A binder for this site on the DUF3805 domain-containing protein from Leptospira faces a mixed surface. Aromatic and aliphatic side chains sit beside polar ones on strands flanked by a helix, with charged residues around them, so nonpolar surface has to be covered without leaving buried polar groups unpartnered. All structures and outcomes here are computed predictions, plausible but untested by experiment.

Target sequence: MTKPMYKQFRSPQGWYSFLFPVNWEQMVVEEIPAFFHPDGGGALQVYAFESKLEHFDIDKELENYLKIHEIDYDPEKVAEFENNEGSSIRACEFMRDDRVWMVYMVANKEKMILLTYNSDEEIGDELFQQLTNIISSVRILN

Starting minibinder, 72 residues in three helices: SADELREALEALVRRVRAGEISPREARRQGRRLLDEALEEAPDDDEEQGSAGMVFLVFLAEFGDEFRDERRQ

Here is the predicted structure of the unmutated complex.
Amino acid sequence: MTKPMYKQFRSPQGWYSFLFPVNWEQMVVEEIPAFFHPDGGGALQVYAFESKLEHFDIDKELENYLKIHEIDYDPEKVAEFENNEGSSIRACEFMRDDRVWMVYMVANKEKMILLTYNSDEEIGDELFQQLTNIISSVRILN
Amino acid sequence: SADELREALEALVRRVRAGEISPREARRQGRRLLDEALEEAPDDDEEQGSAGMVFLVFLAEFGDEFRDERRQ
């Protein structure tokens, strides 16, 4: 089976870009882009933040985000990566209200991109690989 | 406060899931609640950041509903 083709999304403000499969649907709500797997039961939503004073502490930001969901931060359940451009990546998952949540943070000194996917269905291998490909392709611009 | 905003937004999510209001109406009311919370603390960057993050969690709760609205 051939790998699906990917196309670029570039944020309207020009702060970031990533590649996503051409067969995913795309919409923007309240200036927040959302992306949908054609057969999946959830949405990938993308948010961008800019640091005004100091660089982001990505681990503290993830802990703060999880606290809003009332999820304890457990570093043993957090995947850590860097991309080819030197941005830090953190990924974790949790269950809340019978939904699975996948949370991804990509940060450099100036910006952090939060990408979340949640669904009432389990995340299958195909969707998980596609999400991983999307996250690996995130570029923080400027 | 960001805690008060979170509670109010959670109530909106419950109403959407109960079919009492539409996702569009919930987003409209949620935006108004966010704007009011930001106006209460105009010079408090930490409180404004917290309120913004709470609102983003609220919008993430409606991912499936965004798609469903598009299909109608």
């Amino acid at each position: 089976m051939t790998k699906p083709m990917y196309k670029q999304f570039r944020s309207p403000q020009g702060w970031y870009s990533f590649l996503f499969p051409v067969n995913w649907e795309q919409m923007v709500v309240e200036e927040i882009p959302a992306f949908f797997h054609p057969d999946g039961g959830g949405a990938l939503q993308v948010y961008a933040f800019e640091s005004k004073l100091e660089h982001f502490d990505i681990d503290k930001e993830l802990e703060n985000y999880l606290k809003i969901h009332e999820i304890d931060y457990d570093p043993e359940k957090v995947a850590e990566f860097e991309n080819n451009e030197g941005s830090s990546i953190r990924a974790c998952e949790f269950m809340r209200d019978d939904r699975v949540w996948m949370v991804y943070m990509v940060a450099n000194k100036e910006k952090m991109i939060l990408l979340t996917y949640n669904s009432d269905e389990e995340i299958g291998d195909e969707l998980f690989q596609q999400l991983t490909n999307i996250i690996s392709s995130v570029r923080i611009l400027n | 406060s960001a805690d008060e905003l979170r509670e109010a937004l959670e109530a909106l999510v419950r109403r959407v899931r109960a079919g009492e209001i539409s996702p569009r109406e919930a987003r409209r009311q949620g935006r108004r609640l966010l704007d009011e919370a930001l106006e209460e603390a105009p010079d408090d960057d930490e409180e404004q950041g917290s309120a913004g993050m709470v609102f983003l969690v609220f919008l993430a709760e409606f991912g499936d509903e965004f798609r469903d609205e598009r299909r109608q």

Each mutant is built on the incumbent, the best design so far, and compared with it. Substitutions are always in the binder, and they carry forward only when a mutant becomes the incumbent.

Problem: In helix 3, Ala60 rests on target Trp101 and its backbone hydrogen-bonds to target Asn118, while Phe66 covers target Met27 and Val29. How does A60V/F66V fare?

Solution: It comes out behind in the prediction, with no reliable binding geometry. Crowding at 60, lost coverage at 66 or valine's modest helix propensity could each contribute.

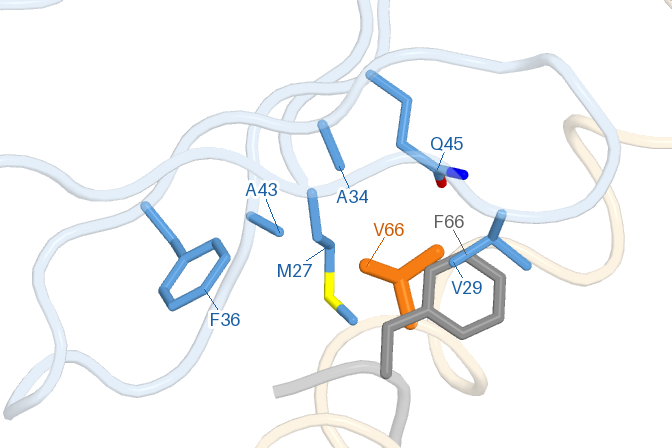
F66V near target Met27, Val29 and Phe36, with the old side chain gray, the new one orange and target residues blue. These views use one predicted model apiece and draw its polar contacts as dashes; a bond that most other predictions lack is treated as absent in the text.

Problem: Binder Glu61, in helix 3, forms a salt bridge with target Arg96 and leans on target Trp101. What does E61D do?

Solution: Predicted affinity decreases, and the binder's placement is uncertain. Aspartate keeps the charge but is one methylene shorter, so it may reach these partners less well.

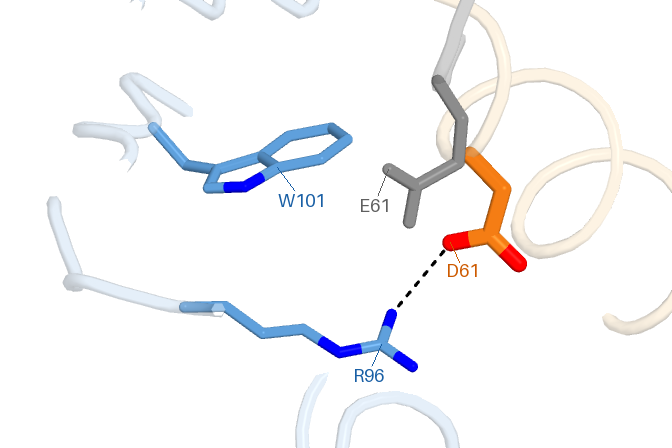
E61D beside target Arg96 and Trp101.

Problem: Arg17 in helix 1 sits near the like charge of target Arg99, and Phe66 touches target Met27 and Val29. What follows from R17Y/F66S?

Solution: The pair is predicted to diminish binding, and no dependable arrangement emerges. Losing a nonpolar side chain plausibly outweighs any relief of repulsion, though the effects cannot be separated.

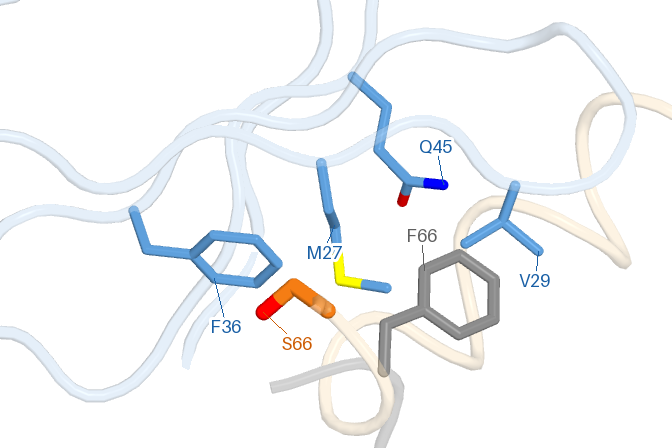
F66S, overlaid on the earlier pose, near target Met27 and Val29.

Problem: Leu59 in helix 3 contacts target Glu30 and Ile32, and its backbone hydrogen-bonds to target Gln45. How does L59K compare?

Solution: This mutant falls behind in the prediction and cannot be placed confidently. Despite the nearby glutamate, a charge probably suits target Ile32 less than leucine does.

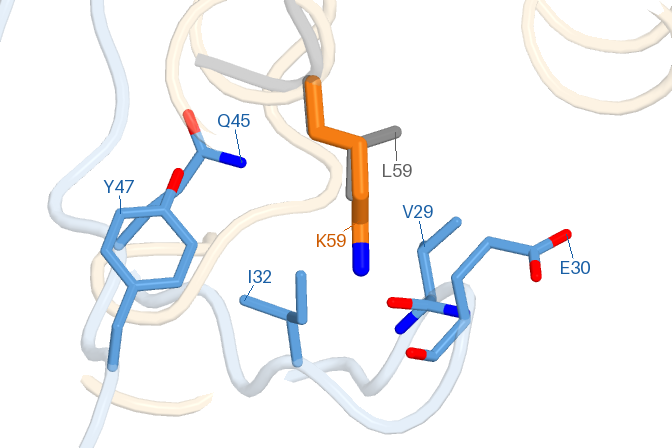
L59K, overlaid on the earlier pose, near target Glu30, Ile32 and Gln45.

Problem: Arg31 in helix 2 pairs with target Glu30, and Leu56 in helix 3 meets target Ile32, Tyr47 and Phe49. What is the effect of R31L/L56F?

Solution: Predicted affinity drops, leaving no trustworthy structure to inspect. The missing salt bridge, the bulkier ring or both may be responsible.

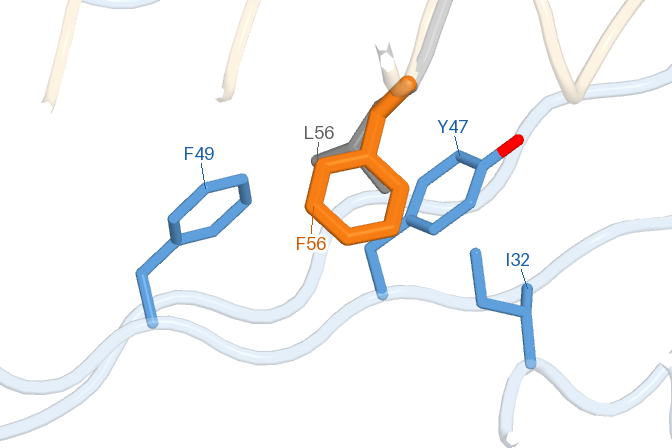
L56F, overlaid on the earlier pose, among target Ile32, Tyr47 and Phe49.

Problem: Gly49, early in helix 3, has no consistent contact with the target. What happens with G49R?

Solution: Predicted affinity increases greatly, and this mutant becomes the incumbent. Arg49 lies against target Phe49, Phe56 and Glu61, forming a salt bridge with the glutamate. Its long stem and charged tip likely anchor this end of the helix. Elsewhere, binder Arg31 gains contacts with target Glu30 and Glu31, while binder Met53 and Leu56 leave target Phe49.

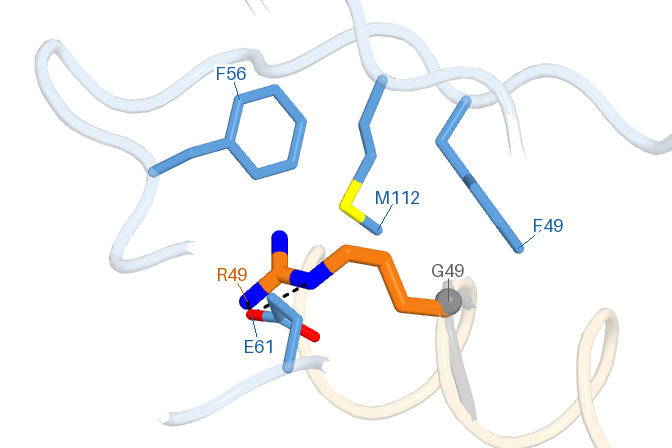
G49R near target Phe49, Phe56 and Glu61, with the old binder overlaid on the new pose.

Problem: Arg49 holds those contacts, and Leu56 now sits against target Gln45, Tyr47 and Leu114. Where does R49K/L56K land?

Solution: It lands far behind in the prediction, without a reliable placement. Burying a charge at 56 is a likely cost, and lysine may also replace Arg49 poorly.

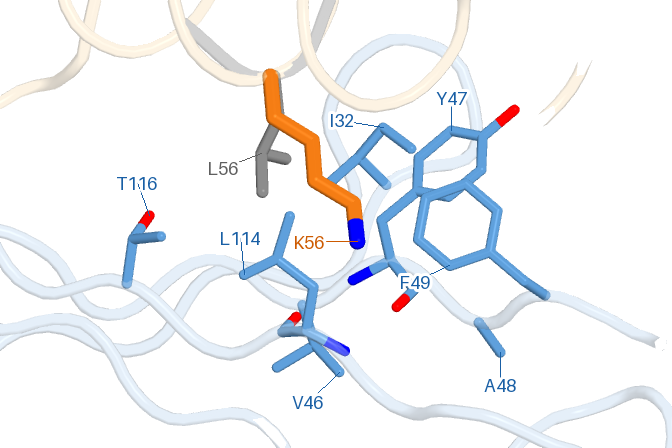
L56K, overlaid on the earlier pose, near target Tyr47 and Leu114.

Problem: Arg27 in helix 2 only grazes target Val29 and Glu30. What does R27L do?

Solution: It is predicted to diminish binding. Leucine grazes the same residues, while binder Leu56 loses target Gln45 and binder Phe66 loses target Phe36. The local contacts do not explain the result.

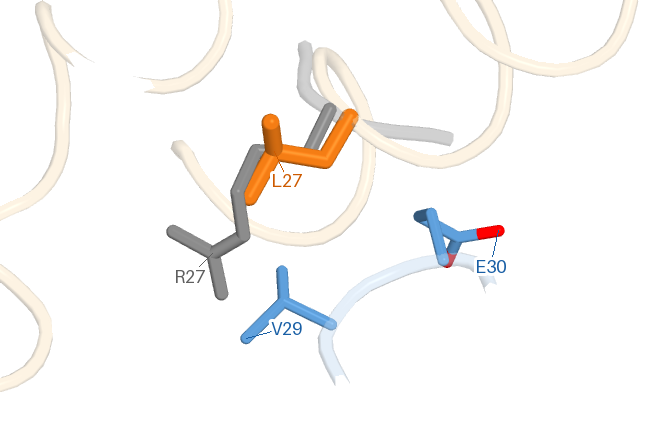
R27L beside target Val29 and Glu30.

Problem: Asp64 in helix 3 forms a salt bridge with target Arg99 but lies near target Asp120. How does the charge reversal D64R fare?

Solution: Predicted affinity is about unchanged, so Asp64 stays. Arginine pairs with target Asp120 instead, apparently trading one salt bridge for a comparable one.

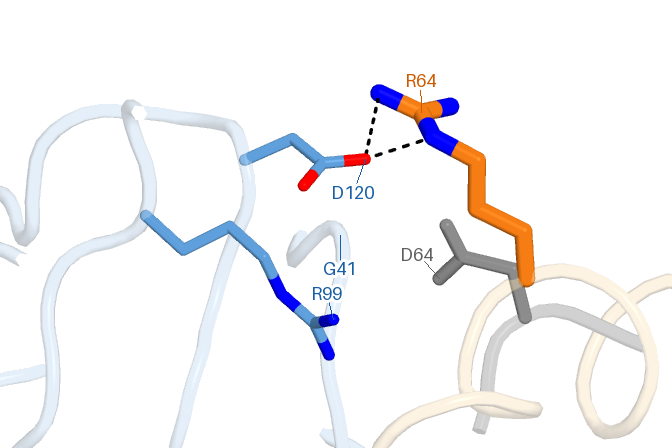
D64R near target Arg99 and Asp120.

Problem: Arg31 lies along target Glu30 and Glu31, hydrogen-bonding to the backbone of the first and forming a salt bridge with the second. What follows from R31H?

Solution: Predicted affinity decreases sharply. Histidine still touches both glutamates and hydrogen-bonds to target Glu30, but the salt bridge and backbone bond disappear. This acidic loop probably favors arginine's reach and charge over a shorter, mostly neutral side chain.

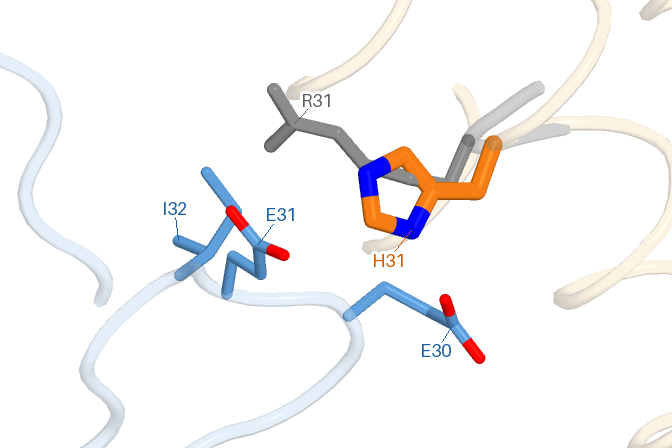
R31H beside target Glu30, Glu31 and Ile32.

Problem: Toward opposite ends of helix 3, Asp45 touches target Lys52 and hydrogen-bonds to its backbone, and Phe66 contacts target Val29 and Phe36. How does D45E/F66L compare?

Solution: It comes out ahead in the prediction, and both substitutions join the incumbent. Glu45 keeps the backbone bond, hydrogen-bonds to target Ser51 and reaches target Leu53. Leu66 retains both partners and adds target Met27. Either longer reach or a better nonpolar fit could explain the gain.

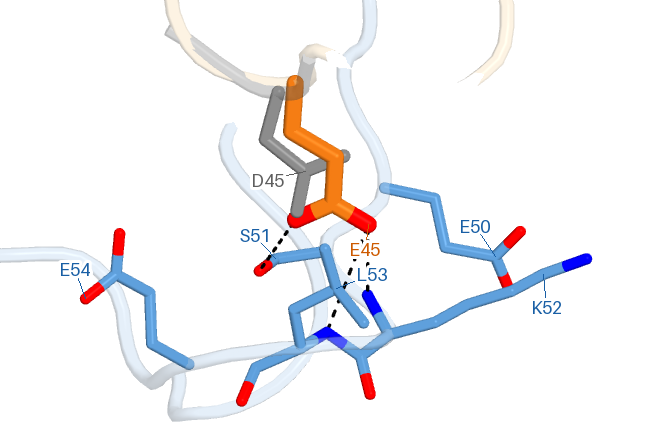
D45E beside target Ser51, Lys52 and Leu53.

Problem: Leu59 rests on target Ile32, and Ala60 on target Trp101. What is the effect of L59K/A60S?

Solution: Predicted affinity decreases. Several hydrogen bonds appear, including Lys59 to the backbone of target Val29 and Ser60 to target Thr116, but position 59 loses target Ile32. The new bonds may not repay the cost of stripping water from polar groups.

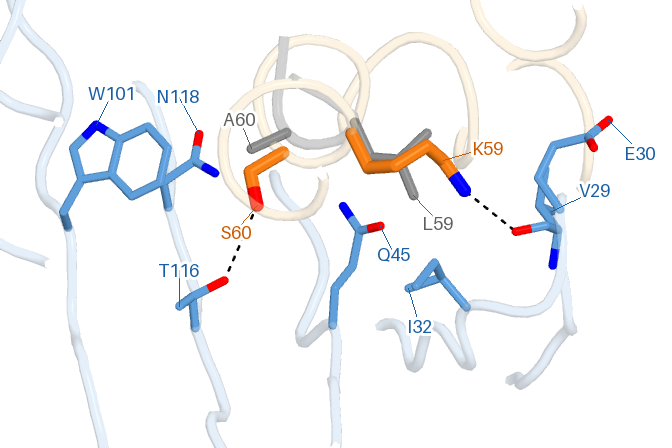
L59K and A60S near target Val29, Ile32, Trp101 and Thr116.

Problem: Glu45 engages the target loop from Ser51 to Leu53, and Gly52 in helix 3 brushes target Tyr47 and Phe49. What happens with E45D/G52L?

Solution: The prediction is roughly a tie, and the incumbent stays. Leu52 settles onto both rings, while Asp45 loses the loop hydrogen bonds and touches only target Lys52. A gain and a loss may cancel, or both may be small.

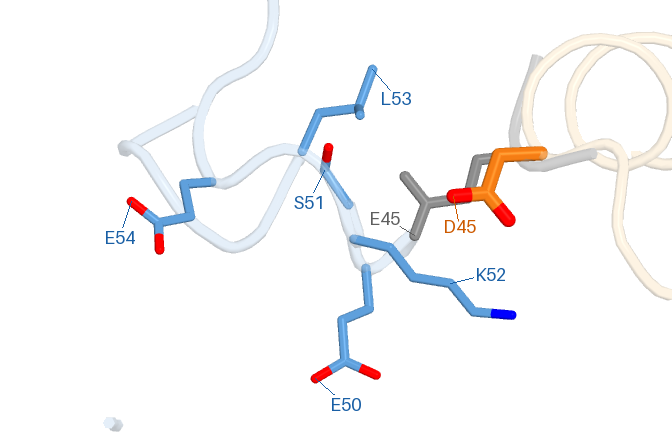
E45D beside target Ser51, Lys52 and Leu53.

Problem: Gln48 in helix 3 skims target Phe49, and Ala60 meets target Trp101. Where does Q48V/A60W land?

Solution: It comes out far behind in the prediction. The binder shifts, Val48 has no stable partner, Trp60 makes only glancing contacts, and Asp64 loses its salt bridge to target Arg99. Tryptophan is probably too large here, although this pair does not isolate it.

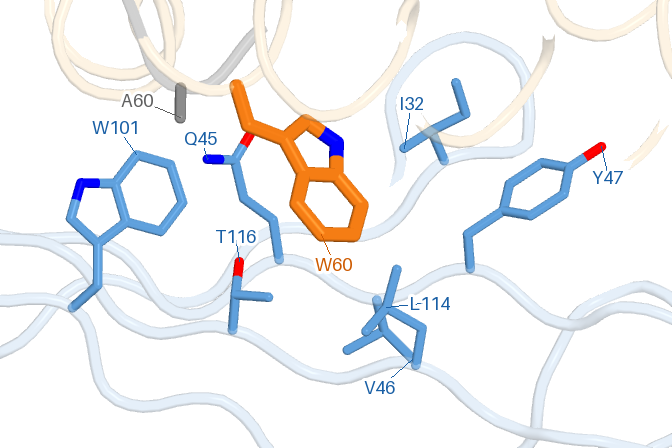
A60W among target Gln45, Tyr47 and Trp101.

Problem: With Ala60 still against target Trp101, what does A60L do alone?

Solution: It is predicted to diminish binding greatly. Leucine touches target Gln45 and Trp101, and binder Glu61 comes near the like charge of target Asp97. The helix seems to need a small residue here to seat properly.

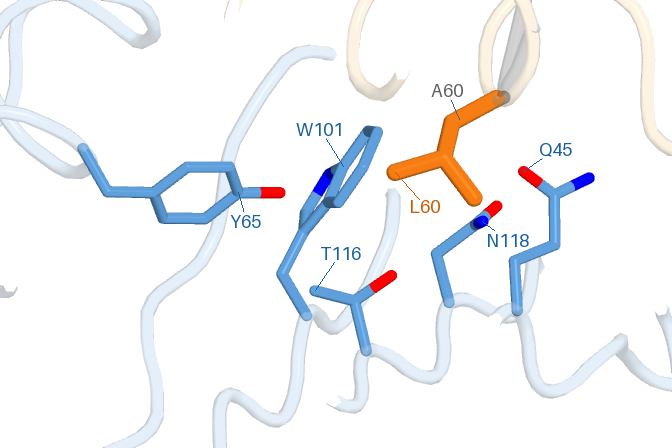
A60L near target Gln45, Trp101 and Asn118.

Problem: In helix 2, Arg27 lightly contacts target Val29 and Glu30, and Leu34 just reaches target Tyr47. How does R27V/L34D fare?

Solution: Predicted affinity falls steeply. Val27 rests on target Glu30 and Asp34 still skims target Tyr47, but binder Arg31 loses its salt bridge to target Glu31. Making helix 2 more negative may loosen its hold on the acidic loop.

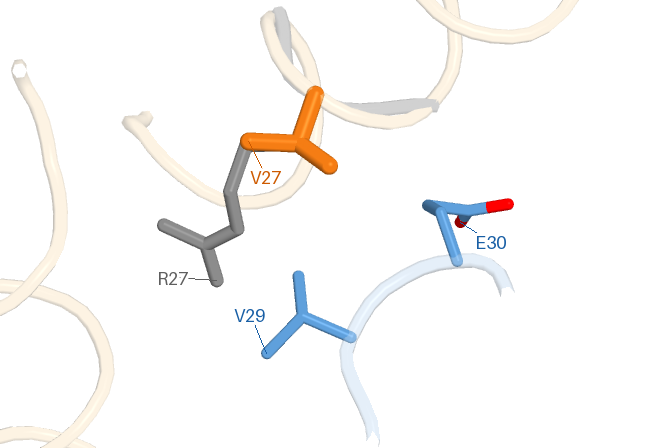
R27V beside target Val29 and Glu30.

Problem: Arg27 grazes target Val29 and Glu30, while Arg70, late in helix 3, pairs with target Glu25 and touches target Met27. What follows from R27L/R70A?

Solution: The mutant runs about level in the prediction and is not carried forward. Ala70 contacts target Phe36, binder Arg24 meets target Val29, and binder Arg71 hydrogen-bonds to the backbone of target His37. These nearby arginines may compensate for the two removed.

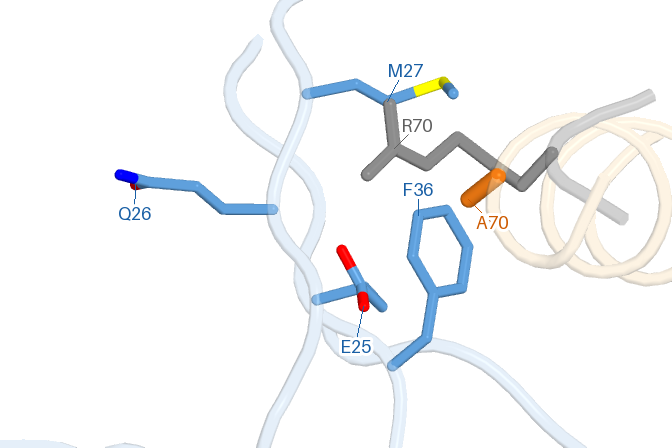
R70A near target Glu25, Met27 and Phe36.

Problem: Leu56 nestles against target Gln45, Tyr47 and Leu114. How does L56Y compare?

Solution: A large decrease in predicted affinity results. Tyrosine touches more of the target and hydrogen-bonds to its Thr116 and the backbone of its Gln45, while binder Met53 loses target Glu61. The contacts alone do not explain the drop; crowding or burial of the hydroxyl might.

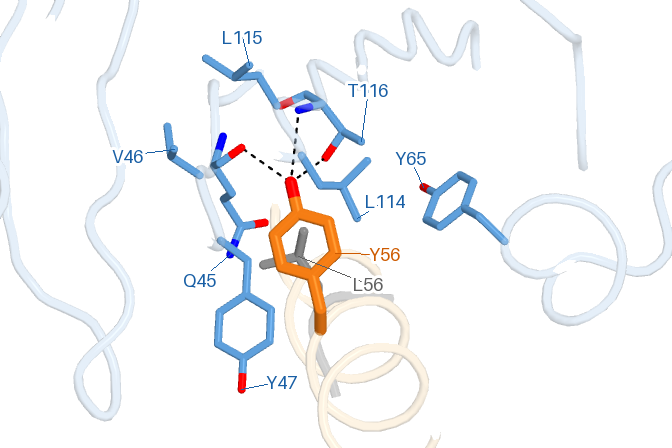
L56Y among target Gln45, Tyr47, Leu114 and Thr116.

Problem: Gly63 in helix 3 makes only faint contact with target Phe36. What does G63V do?

Solution: It is predicted to boost binding and joins the incumbent. Valine lies over target Gly42 and Ala43, probably filling space that these small residues leave open.

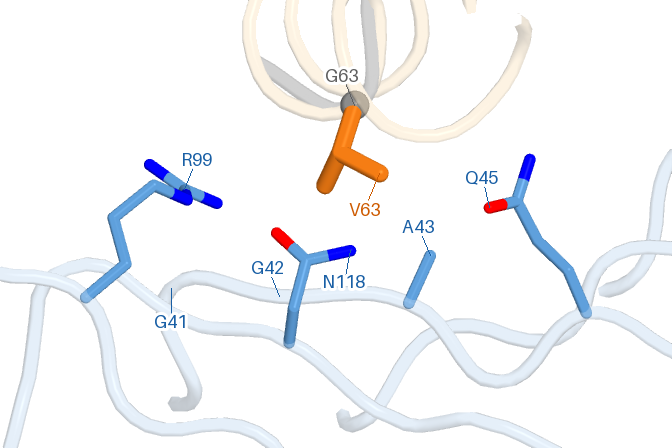
G63V beside target Gly42 and Ala43.

The best design overall is D45E/G49R/G63V/F66L, which comes out far ahead of the start in the prediction and has a confidently modelled interface.

Final sequence: SADELREALEALVRRVRAGEISPREARRQGRRLLDEALEEAPDDEEEQRSAGMVFLVFLAEFVDELRDERRQ

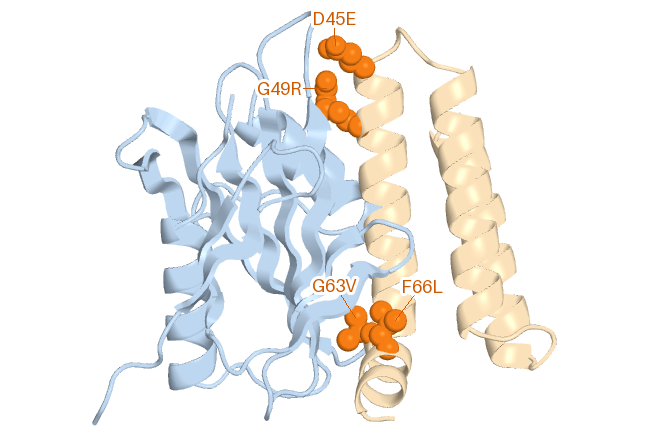
The final complex, with the target pale blue, the binder pale orange and side chains that differ from the start as orange spheres.

The predictions favor a binder that lays the nonpolar face of helix 3 across the site, held by two arginines. Arg49 combines aromatic contacts with a salt bridge to target Glu61, and Arg31, from helix 2, grips target Glu30 and Glu31. Single substitutions support both, as they support a small alanine at 60, leucine over tyrosine at 56, leucine over lysine at 59 and valine over glycine at 63.

Glutamate at 45, reaching the target's Ser51 loop, and leucine at 66, on target Val29 and Phe36, are favored as a pair. Binder Met53, Val54 and Val57 cover the target helix around Tyr65 and Ile68, though no mutant tests them. Position 64 accepts either aspartate or arginine.

The predictions disfavor bulk at 60, tyrosine at 56, lysine at 59, histidine at 31 and shortening binder Glu61. Paired substitutions also caution against phenylalanine or lysine at 56, valine or serine at 66, and a more acidic helix 2. At the center of this interface, a side chain that fits the space appears to matter more than one that adds contacts or hydrogen bonds.